Q: The target is a PucR family transcriptional regulator from Streptomyces: MSPIVPSLPPHLVQLGFDYVLAVEAGDDATVARLAPEVEQLPGLLPGIAELIVFPVTALSDDTDPCADSFVLDEVGVIYLMAIREWATHAPAAAAPGIARTVAHFVGQVLADAPTDVVRALQALRDERVARARSVVENVVALHR

The starting antibody Fv, with each chain numbered sequentially, is: VH: QVQLQESGPGLVKPSETLSLTCTVSGFSIRSLELHWVRQAPGKGLEWLGVISHNGKTNYNTPFTSRLTISVDTSKNQFSLKLSSVTAADTAVYYCARDRAEAFDHWGQGTLVTVSS VL: EIVLTQSPDFQSVTPKEKVTITCRASQSVGFLLHWYQQKPDQSPKLLIKHYYVLASGIPSRFSGSGSGTDFTLTINSLEAEDAATYYCQQGYDNPVTFGQGTKLEIK

Predicted complex (target, then binder):
Amino acid sequence: MSPIVPSLPPHLVQLGFDYVLAVEAGDDATVARLAPEVEQLPGLLPGIAELIVFPVTALSDDTDPCADSFVLDEVGVIYLMAIREWATHAPAAAAPGIARTVAHFVGQVLADAPTDVVRALQALRDERVARARSVVENVVALHR
Amino acid sequence: QVQLQESGPGLVKPSETLSLTCTVSGFSIRSLELHWVRQAPGKGLEWLGVISHNGKTNYNTPFTSRLTISVDTSKNQFSLKLSSVTAADTAVYYCARDRAEAFDHWGQGTLVTVSS
Amino acid sequence: EIVLTQSPDFQSVTPKEKVTITCRASQSVGFLLHWYQQKPDQSPKLLIKHYYVLASGIPSRFSGSGSGTDFTLTINSLEAEDAATYYCQQGYDNPVTFGQGTKLEIK
Repeated sequence: MSPIVPSLPPHLVQLGFDYVLAVEAGDDATVARLAPEVEQLPGLLPGIAELIVFPVTALSDDTDPCADSFVLDEVGVIYLMAIREWATHAPAAAAPGIARTVAHFVGQVLADAPTDVVRALQALRDERVARARSVVENVVALHR
Repeated sequence: QVQLQESGPGLVKPSETLSLTCTVSGFSIRSLELHWVRQAPGKGLEWLGVISHNGKTNYNTPFTSRLTISVDTSKNQFSLKLSSVTAADTAVYYCARDRAEAFDHWGQGTLVTVSS
Repeated sequence: EIVLTQSPDFQSVTPKEKVTITCRASQSVGFLLHWYQQKPDQSPKLLIKHYYVLASGIPSRFSGSGSGTDFTLTINSLEAEDAATYYCQQGYDNPVTFGQGTKLEIK
């Protein structure tokens, strides 16, 4: 499977993950500080959810995926659609609930234990930000 | 390796029934949704319908009275029947696997010509 | 029924140049917009799923972007083998629909 190339610029990938992290960690001061920018970007948290879920569900094998892989793919699509509908139509104050739901996916699907959720989110953030920066640098190089 | 293969008669007379089979190999169809798509010569792609492994179907509106899609899970086979065909039904017919709402594998296609 | 309108219908392109193909949906399709390549006398081939995720085995010169109703397929440095017809497809709502296609030829 090829790595997922982020569709968001690096600073928005950072912002979205930092918000999810702050909500998961119970860091109310950071949540409050980031909320104004997050709330103005209703597509941000859905985009972060995509960066987390697509690598899990976009298994790039034409080989022999098992029935569980197909179910995970379909649940992932339903989950992402629900997140986007929620973010689009709910008041901006729903952002912490959306962030908790994203963190919950990490805890249930990706983390080995509930206490690892913050660490898993930090690792995802760092990798996805680095990947987003690499894309920007390569595009600039190609156009020079 | 997942493979899809369409088979059936290449020539069908007007007013008769076009009948095709899609054989799936390299994967069990127990979790599979299979779609039928056709393409008239020189034209674009037209979705016909879908069937899940449990037999539930959804057909494109123009075909609801003429189209039957069925599945035989013991043979890893899907079937398409299109009744009362006319020259407008001449096309290449494809079966395609749905995975997360995208068609990640297609059969090679089979040309069906409707001619007297 | 969701209508997908591609632009352009046809483009003749010099190798190594950048190609951009657009797909506009008559209503939002979320992220459920996919791109296919079809060469003459061949089946369609999935290039990009979920508007920006490259399918397995697809070269990195292909990329996708967009949101909701407006989507773009980009080929950054065209190769001769990229001469084909390209289709977008939405999986958001039944009936499944395709764009009318964009044919690329090599100059």

A: All structures and binding effects discussed here are computed, not measured.

Q: Heavy Arg97, in CDR-H3, rests against target Phe70. How would you characterise the binding outcome of heavy R97P?

A: Predicted binding is impaired, and the variant has no reliable placement on the target. Proline removes the long side chain and restricts the backbone, which may distort the loop.

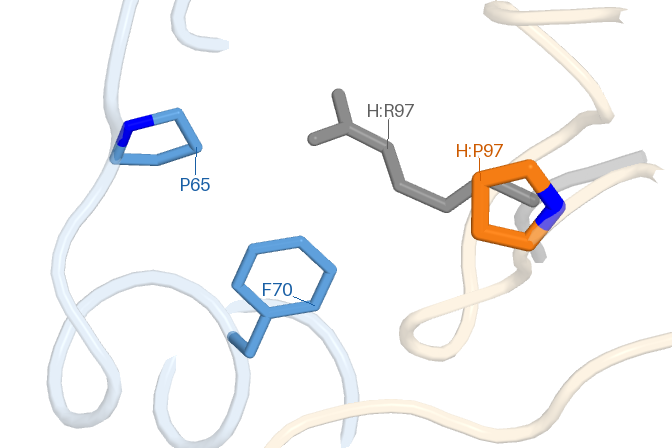
Heavy R97P is overlaid on the earlier pose near target Pro65 and Phe70, with the old side chain gray, the new one orange and target residues blue. Dashes in these pictures mark polar contacts in a single prediction; some don't hold up in repeat predictions, and the text doesn't count them.

Q: Does heavy R97V, at that same Phe70 contact, give stronger binding than the running best?

A: No, modelled binding weakens, again with an uncertain pose. Both replacements are short and conformationally restrictive, so arginine's reach or its support of the loop may matter.

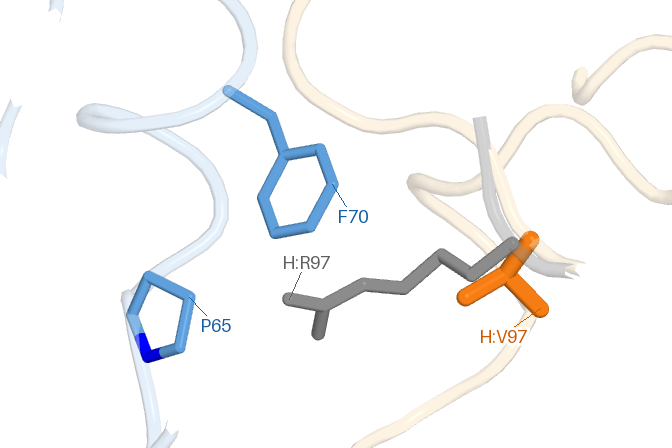
Heavy R97V is overlaid on the earlier pose beside target Pro65 and Phe70.

Q: Light Tyr51, in CDR-L2, lies against target Glu50 and hydrogen-bonds to it. Is light Y51N a poorer binder than the running best?

A: Yes, it is predicted to be poorer. No clear pose emerges, but asparagine is plausibly too short to supply both the hydrogen bond and the packing.

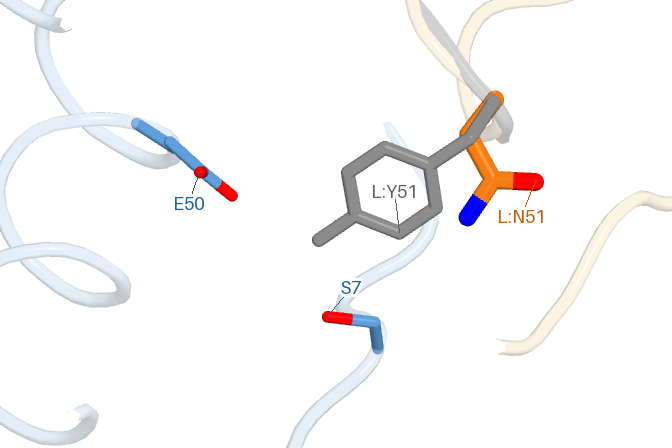
Light Y51N is placed on the earlier pose near target Ser7 and Glu50.

Q: Heavy Phe27 grazes target Asp64 and Pro65, and heavy Ser31 meets Ala67 and Phe70. Heavy Arg99 contacts target Pro65 and Phe70 and forms a salt bridge with Asp73. I'm tempted to drop heavy F27L + S31A + R99F. Would I miss a better binder?

A: No, drop it; computed binding declines and the pose is unresolved. Phenylalanine cannot replace the salt bridge, a likely cost, though the mutations are not tested separately.

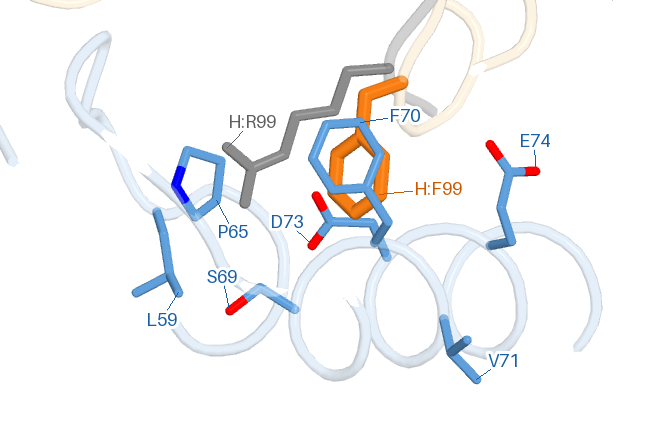
Heavy R99F is superimposed on the earlier pose among target residues including Pro65, Phe70 and Asp73.

Q: Heavy Asp98 sits near the like-charged target Glu74, heavy Arg99 pairs with Asp73, and light Tyr52 touches target Val5, Ser7 and Phe54. What is the outcome of heavy D98N + heavy R99G + light Y52K?

A: Binding is predicted to suffer, with no dependable pose. Any relief from neutralising heavy Asp98 may be outweighed by losing the arginine's salt bridge and the tyrosine's ring.

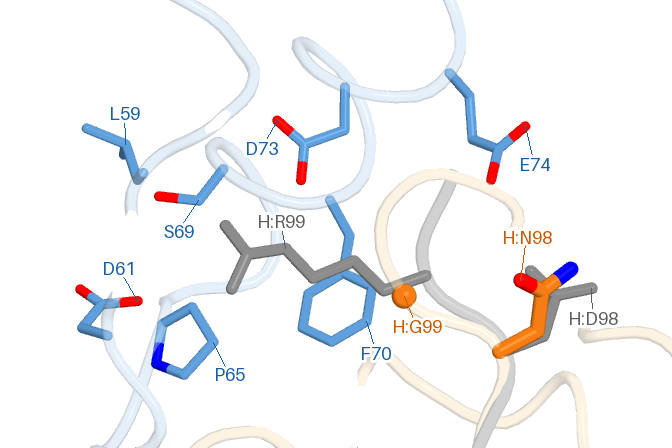
Heavy D98N + R99G is overlaid on the earlier pose near target Phe70, Asp73 and Glu74.

Q: Light Phe31, in CDR-L1, nestles against target Phe54, Val77, Leu80 and Met81. Light Tyr51 bonds to target Glu50, while heavy His105 has no stable contact. Does heavy H105D + light F31M + light Y51R strengthen binding?

A: No, it is expected to weaken, and the new contacts are uncertain. Trading aromatic rings for flexible chains may loosen the packing, but no single mutation can be blamed.

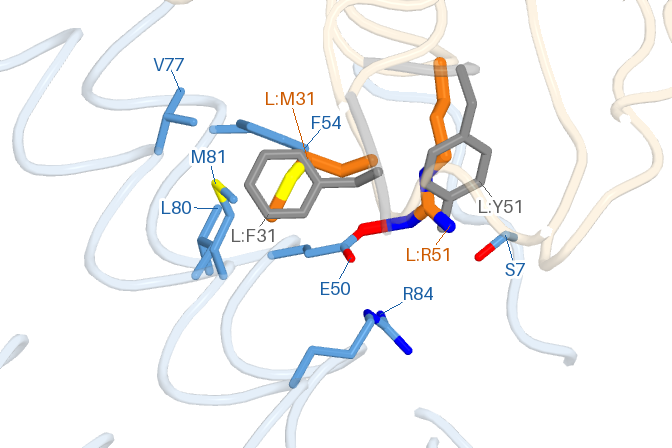
Light F31M + Y51R is shown with target Glu50, Phe54, Val77, Leu80 and Met81.

Q: Light Val53 touches target Ile4 and Phe54, adjoining the patch under light Phe31. Is light F31I + V53K a poorer binder than the running best?

A: Yes, poorer in the predictions, so the starting design stays. Without a trustworthy pose, I can only infer that isoleucine fits the patch less well or that lysine's charge is unwelcome among hydrophobic neighbours.

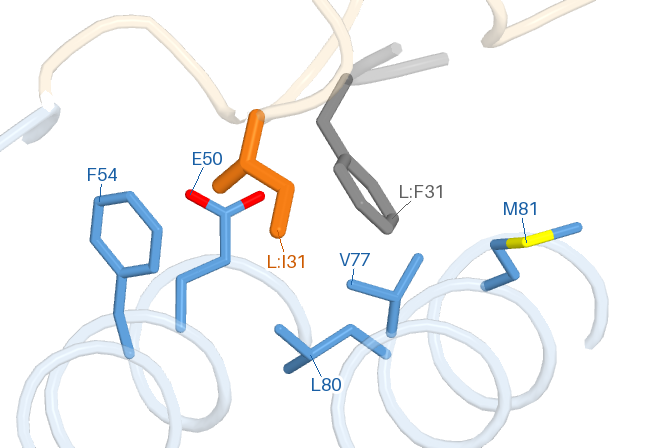
Light F31I is shown with target Phe54, Val77, Leu80 and Met81.

Q: Heavy Glu101 lies near target Glu74, light Tyr52 contacts Val5, Ser7 and Phe54, and light Ser56 has no steady partner. If I drop heavy E101R + light Y52R + light S56Y, do I miss a better binder?

A: Yes, keep it; it is predicted to bind better and becomes the running best. Heavy Arg101 forms a salt bridge with target Glu74 and leans on Val77, and heavy Asp98's unfavourable approach to Glu74 disappears. Light Arg52 pairs with target Glu50, hydrogen-bonds to Val5's backbone and still touches Phe54, while light Tyr56 reaches target Asp61. Turning repulsion into attraction probably helps, although the credit belongs to the set.

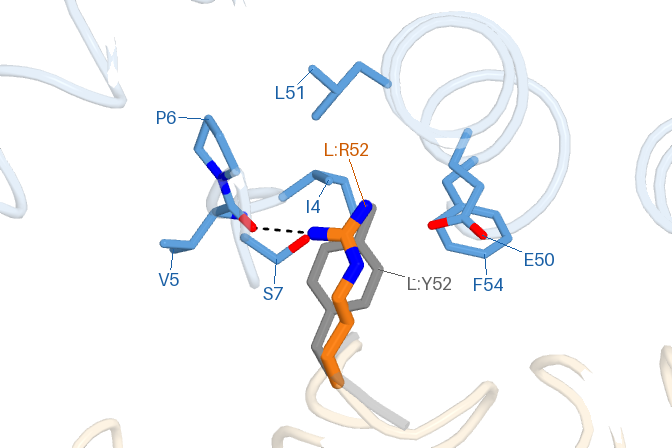
Light Y52R is shown with target Val5, Glu50 and Phe54.

Q: Heavy Gly26 brushes target Thr63 and Asp64, light Phe31 covers the hydrophobic patch, and light Tyr92 meets target Met81. How would you characterise heavy G26Y + light F31N + light Y92I?

A: Predicted binding is greatly impaired, and no convincing pose emerges. A small polar asparagine would cover that patch poorly, though the other mutations may contribute.

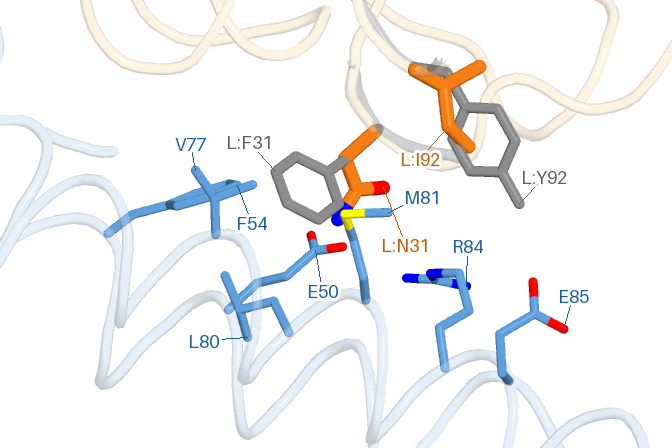
Light F31N + Y92I is placed on the earlier pose near target Phe54, Val77, Leu80 and Met81.

Q: Light Gly30 makes no lasting contact, and light Arg52 engages target Val5, Glu50 and Phe54. Does light G30Y + R52Y bring stronger binding than the running best?

A: Yes, stronger binding is predicted, and both mutations carry forward. Light Tyr30 lies along target Met81, Arg84 and Glu85, hydrogen-bonding to Glu85. The restored light Tyr52 covers target Ile4, Pro6, Ser7 and Phe54. Heavy Arg97 loses touch with target Phe70, and light Leu32 with Met81, but broader aromatic packing may more than compensate.

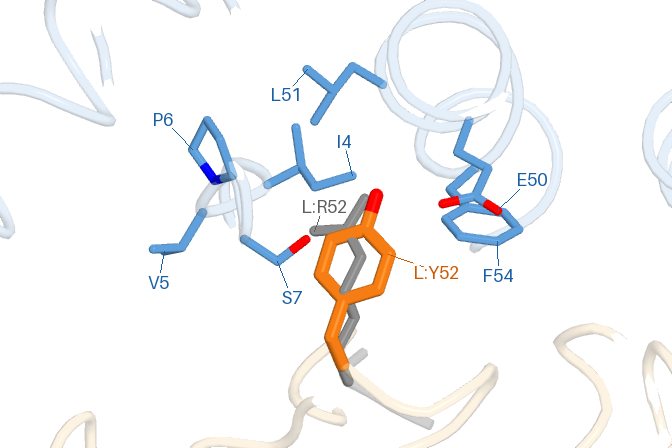
Light R52Y is shown with target Ile4, Pro6, Ser7 and Phe54.

Q: Heavy His105 now skims target Asp61, light Phe31 retains its patch, and light Tyr92 touches target Met81. Is heavy H105I + light F31W + light Y92I a poorer binder?

A: Yes, far poorer as modelled. Light Trp31 keeps target Phe54, Val77 and Leu80 but loses Met81, which light Ile92 still touches. Heavy Ile105 has no steady partner. Heavy Phe27 gains target Phe70, while light Tyr51 and Tyr52 lose packing against Glu50 and Ile4, respectively. The bulkier tryptophan may shift the fit, but light Y92I also features in the earlier large decline, so the cause stays open.

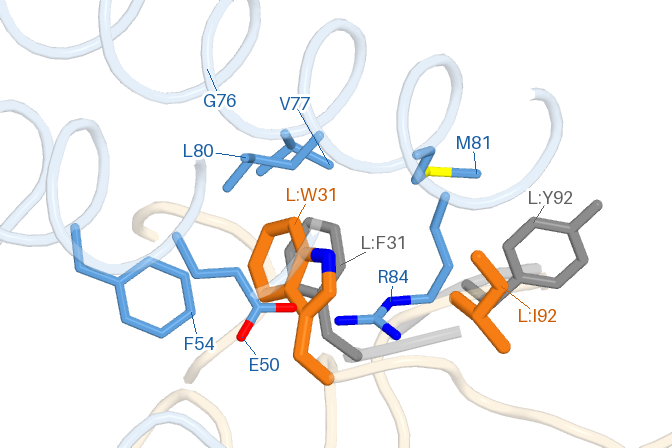
Light F31W + Y92I is shown with target Phe54, Val77, Leu80 and Met81.

Q: Heavy Asp98 now only grazes target Phe70. I'm tempted to drop heavy D98I. Would that mean missing a better binder?

A: Yes, keep it; computed binding improves, making this the running best. Heavy Ile98 also only grazes Phe70, so direct contact does not explain the gain. Hydrogen bonds appear from heavy Ala100's backbone to target Asp73, and from light Lys49 to target Ala58's backbone. Removing a negative charge near an acidic surface may let the loop settle better.

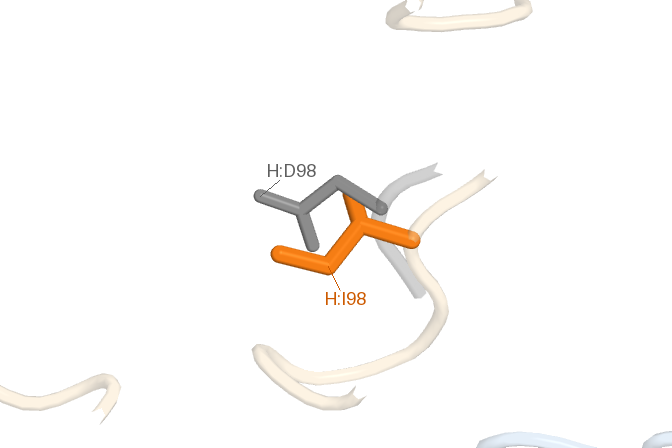
Heavy D98I is shown with no target residue close enough to be drawn.

Q: Light Tyr30 contacts target Met81 and Arg84 and hydrogen-bonds to Glu85. What is the binding outcome of light Y30N?

A: Predicted binding is about unchanged, and the tyrosine stays. Light Asn30 keeps target Met81 and Arg84 but loses Glu85. The hydrogen bonds gained in the previous round vanish, as does a salt bridge from heavy Arg99 to target Asp62. Light Leu32 regains target Met81 and light Tyr51 hydrogen-bonds to Arg84, perhaps offsetting those losses.

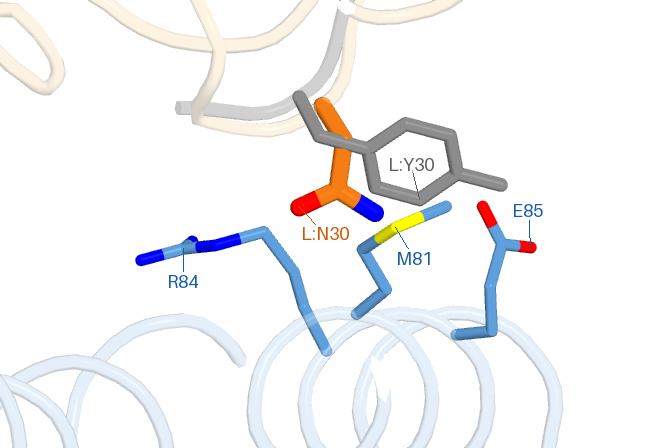
Light Y30N is shown with target Met81, Arg84 and Glu85.

Q: Light Tyr51 still rests on target Glu50 and hydrogen-bonds to it. Does light Y51K bind more strongly than the running best?

A: No, predicted binding weakens, so it is not kept. Light Lys51 forms a salt bridge with target Glu50 but also approaches the positive Arg84. Light Tyr52 gains a hydrogen bond to target Glu50 and loses Ile4, light Phe31 loses Met81, and heavy Arg99 loses Asp62. Repulsion and lost packing probably outweigh the new attraction.

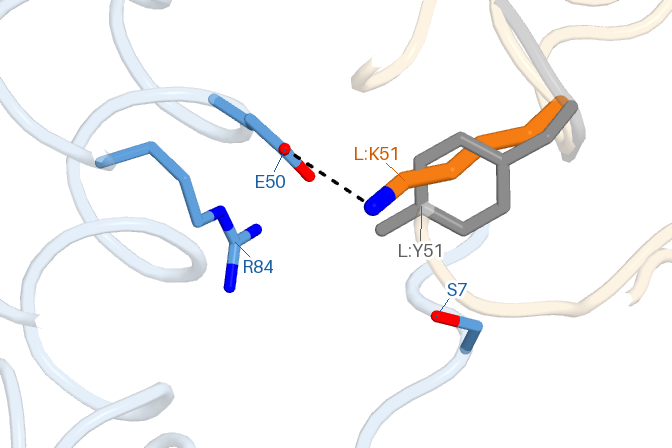
Light Y51K is shown with target Ser7, Glu50 and Arg84.

Q: Which design is best overall?

A: The one carrying heavy D98I + E101R and light G30Y + S56Y, with light Tyr52 as it began. It is predicted to bind far better than the start, in a confidently modelled pose: VH: QVQLQESGPGLVKPSETLSLTCTVSGFSIRSLELHWVRQAPGKGLEWLGVISHNGKTNYNTPFTSRLTISVDTSKNQFSLKLSSVTAADTAVYYCARIRARAFDHWGQGTLVTVSS VL: EIVLTQSPDFQSVTPKEKVTITCRASQSVYFLLHWYQQKPDQSPKLLIKHYYVLAYGIPSRFSGSGSGTDFTLTINSLEAEDAATYYCQQGYDNPVTFGQGTKLEIK

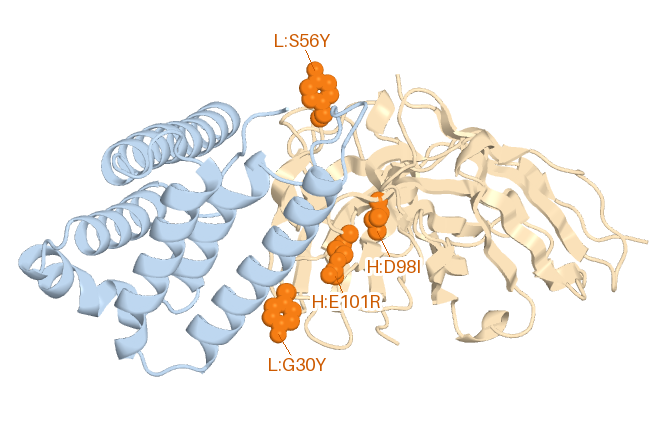
The whole final complex shows the target in pale blue and the binder in pale orange, with side chains that differ from the start as orange spheres.

Q: What does this target want from a binder?

A: The predictions favor a positive CDR-H3 facing the target's acidic residues, with heavy Arg99 pairing with Asp62 and Asp73, and heavy Arg101 with Glu74. They prefer isoleucine to aspartate at heavy 98, and arginine to proline or valine at heavy 97. Heavy Ser31 adds packing and a hydrogen bond at target Ala67.

On the light chain they favor aromatic rings: Phe31 on target Phe54, Val77, Leu80 and Met81, Tyr51 at target Glu50, Tyr52 between the target's N-terminal loop and Phe54, and Tyr92 on target Met81. Light Tyr56 reaches target Met1, and light 30 accepts tyrosine or asparagine.

They disfavor acidic side chains near target Glu74, and asparagine or lysine at light 51. Every variant replacing heavy Arg99, light Phe31 or light Tyr92 is also predicted to bind worse, though that evidence comes only from combined mutations.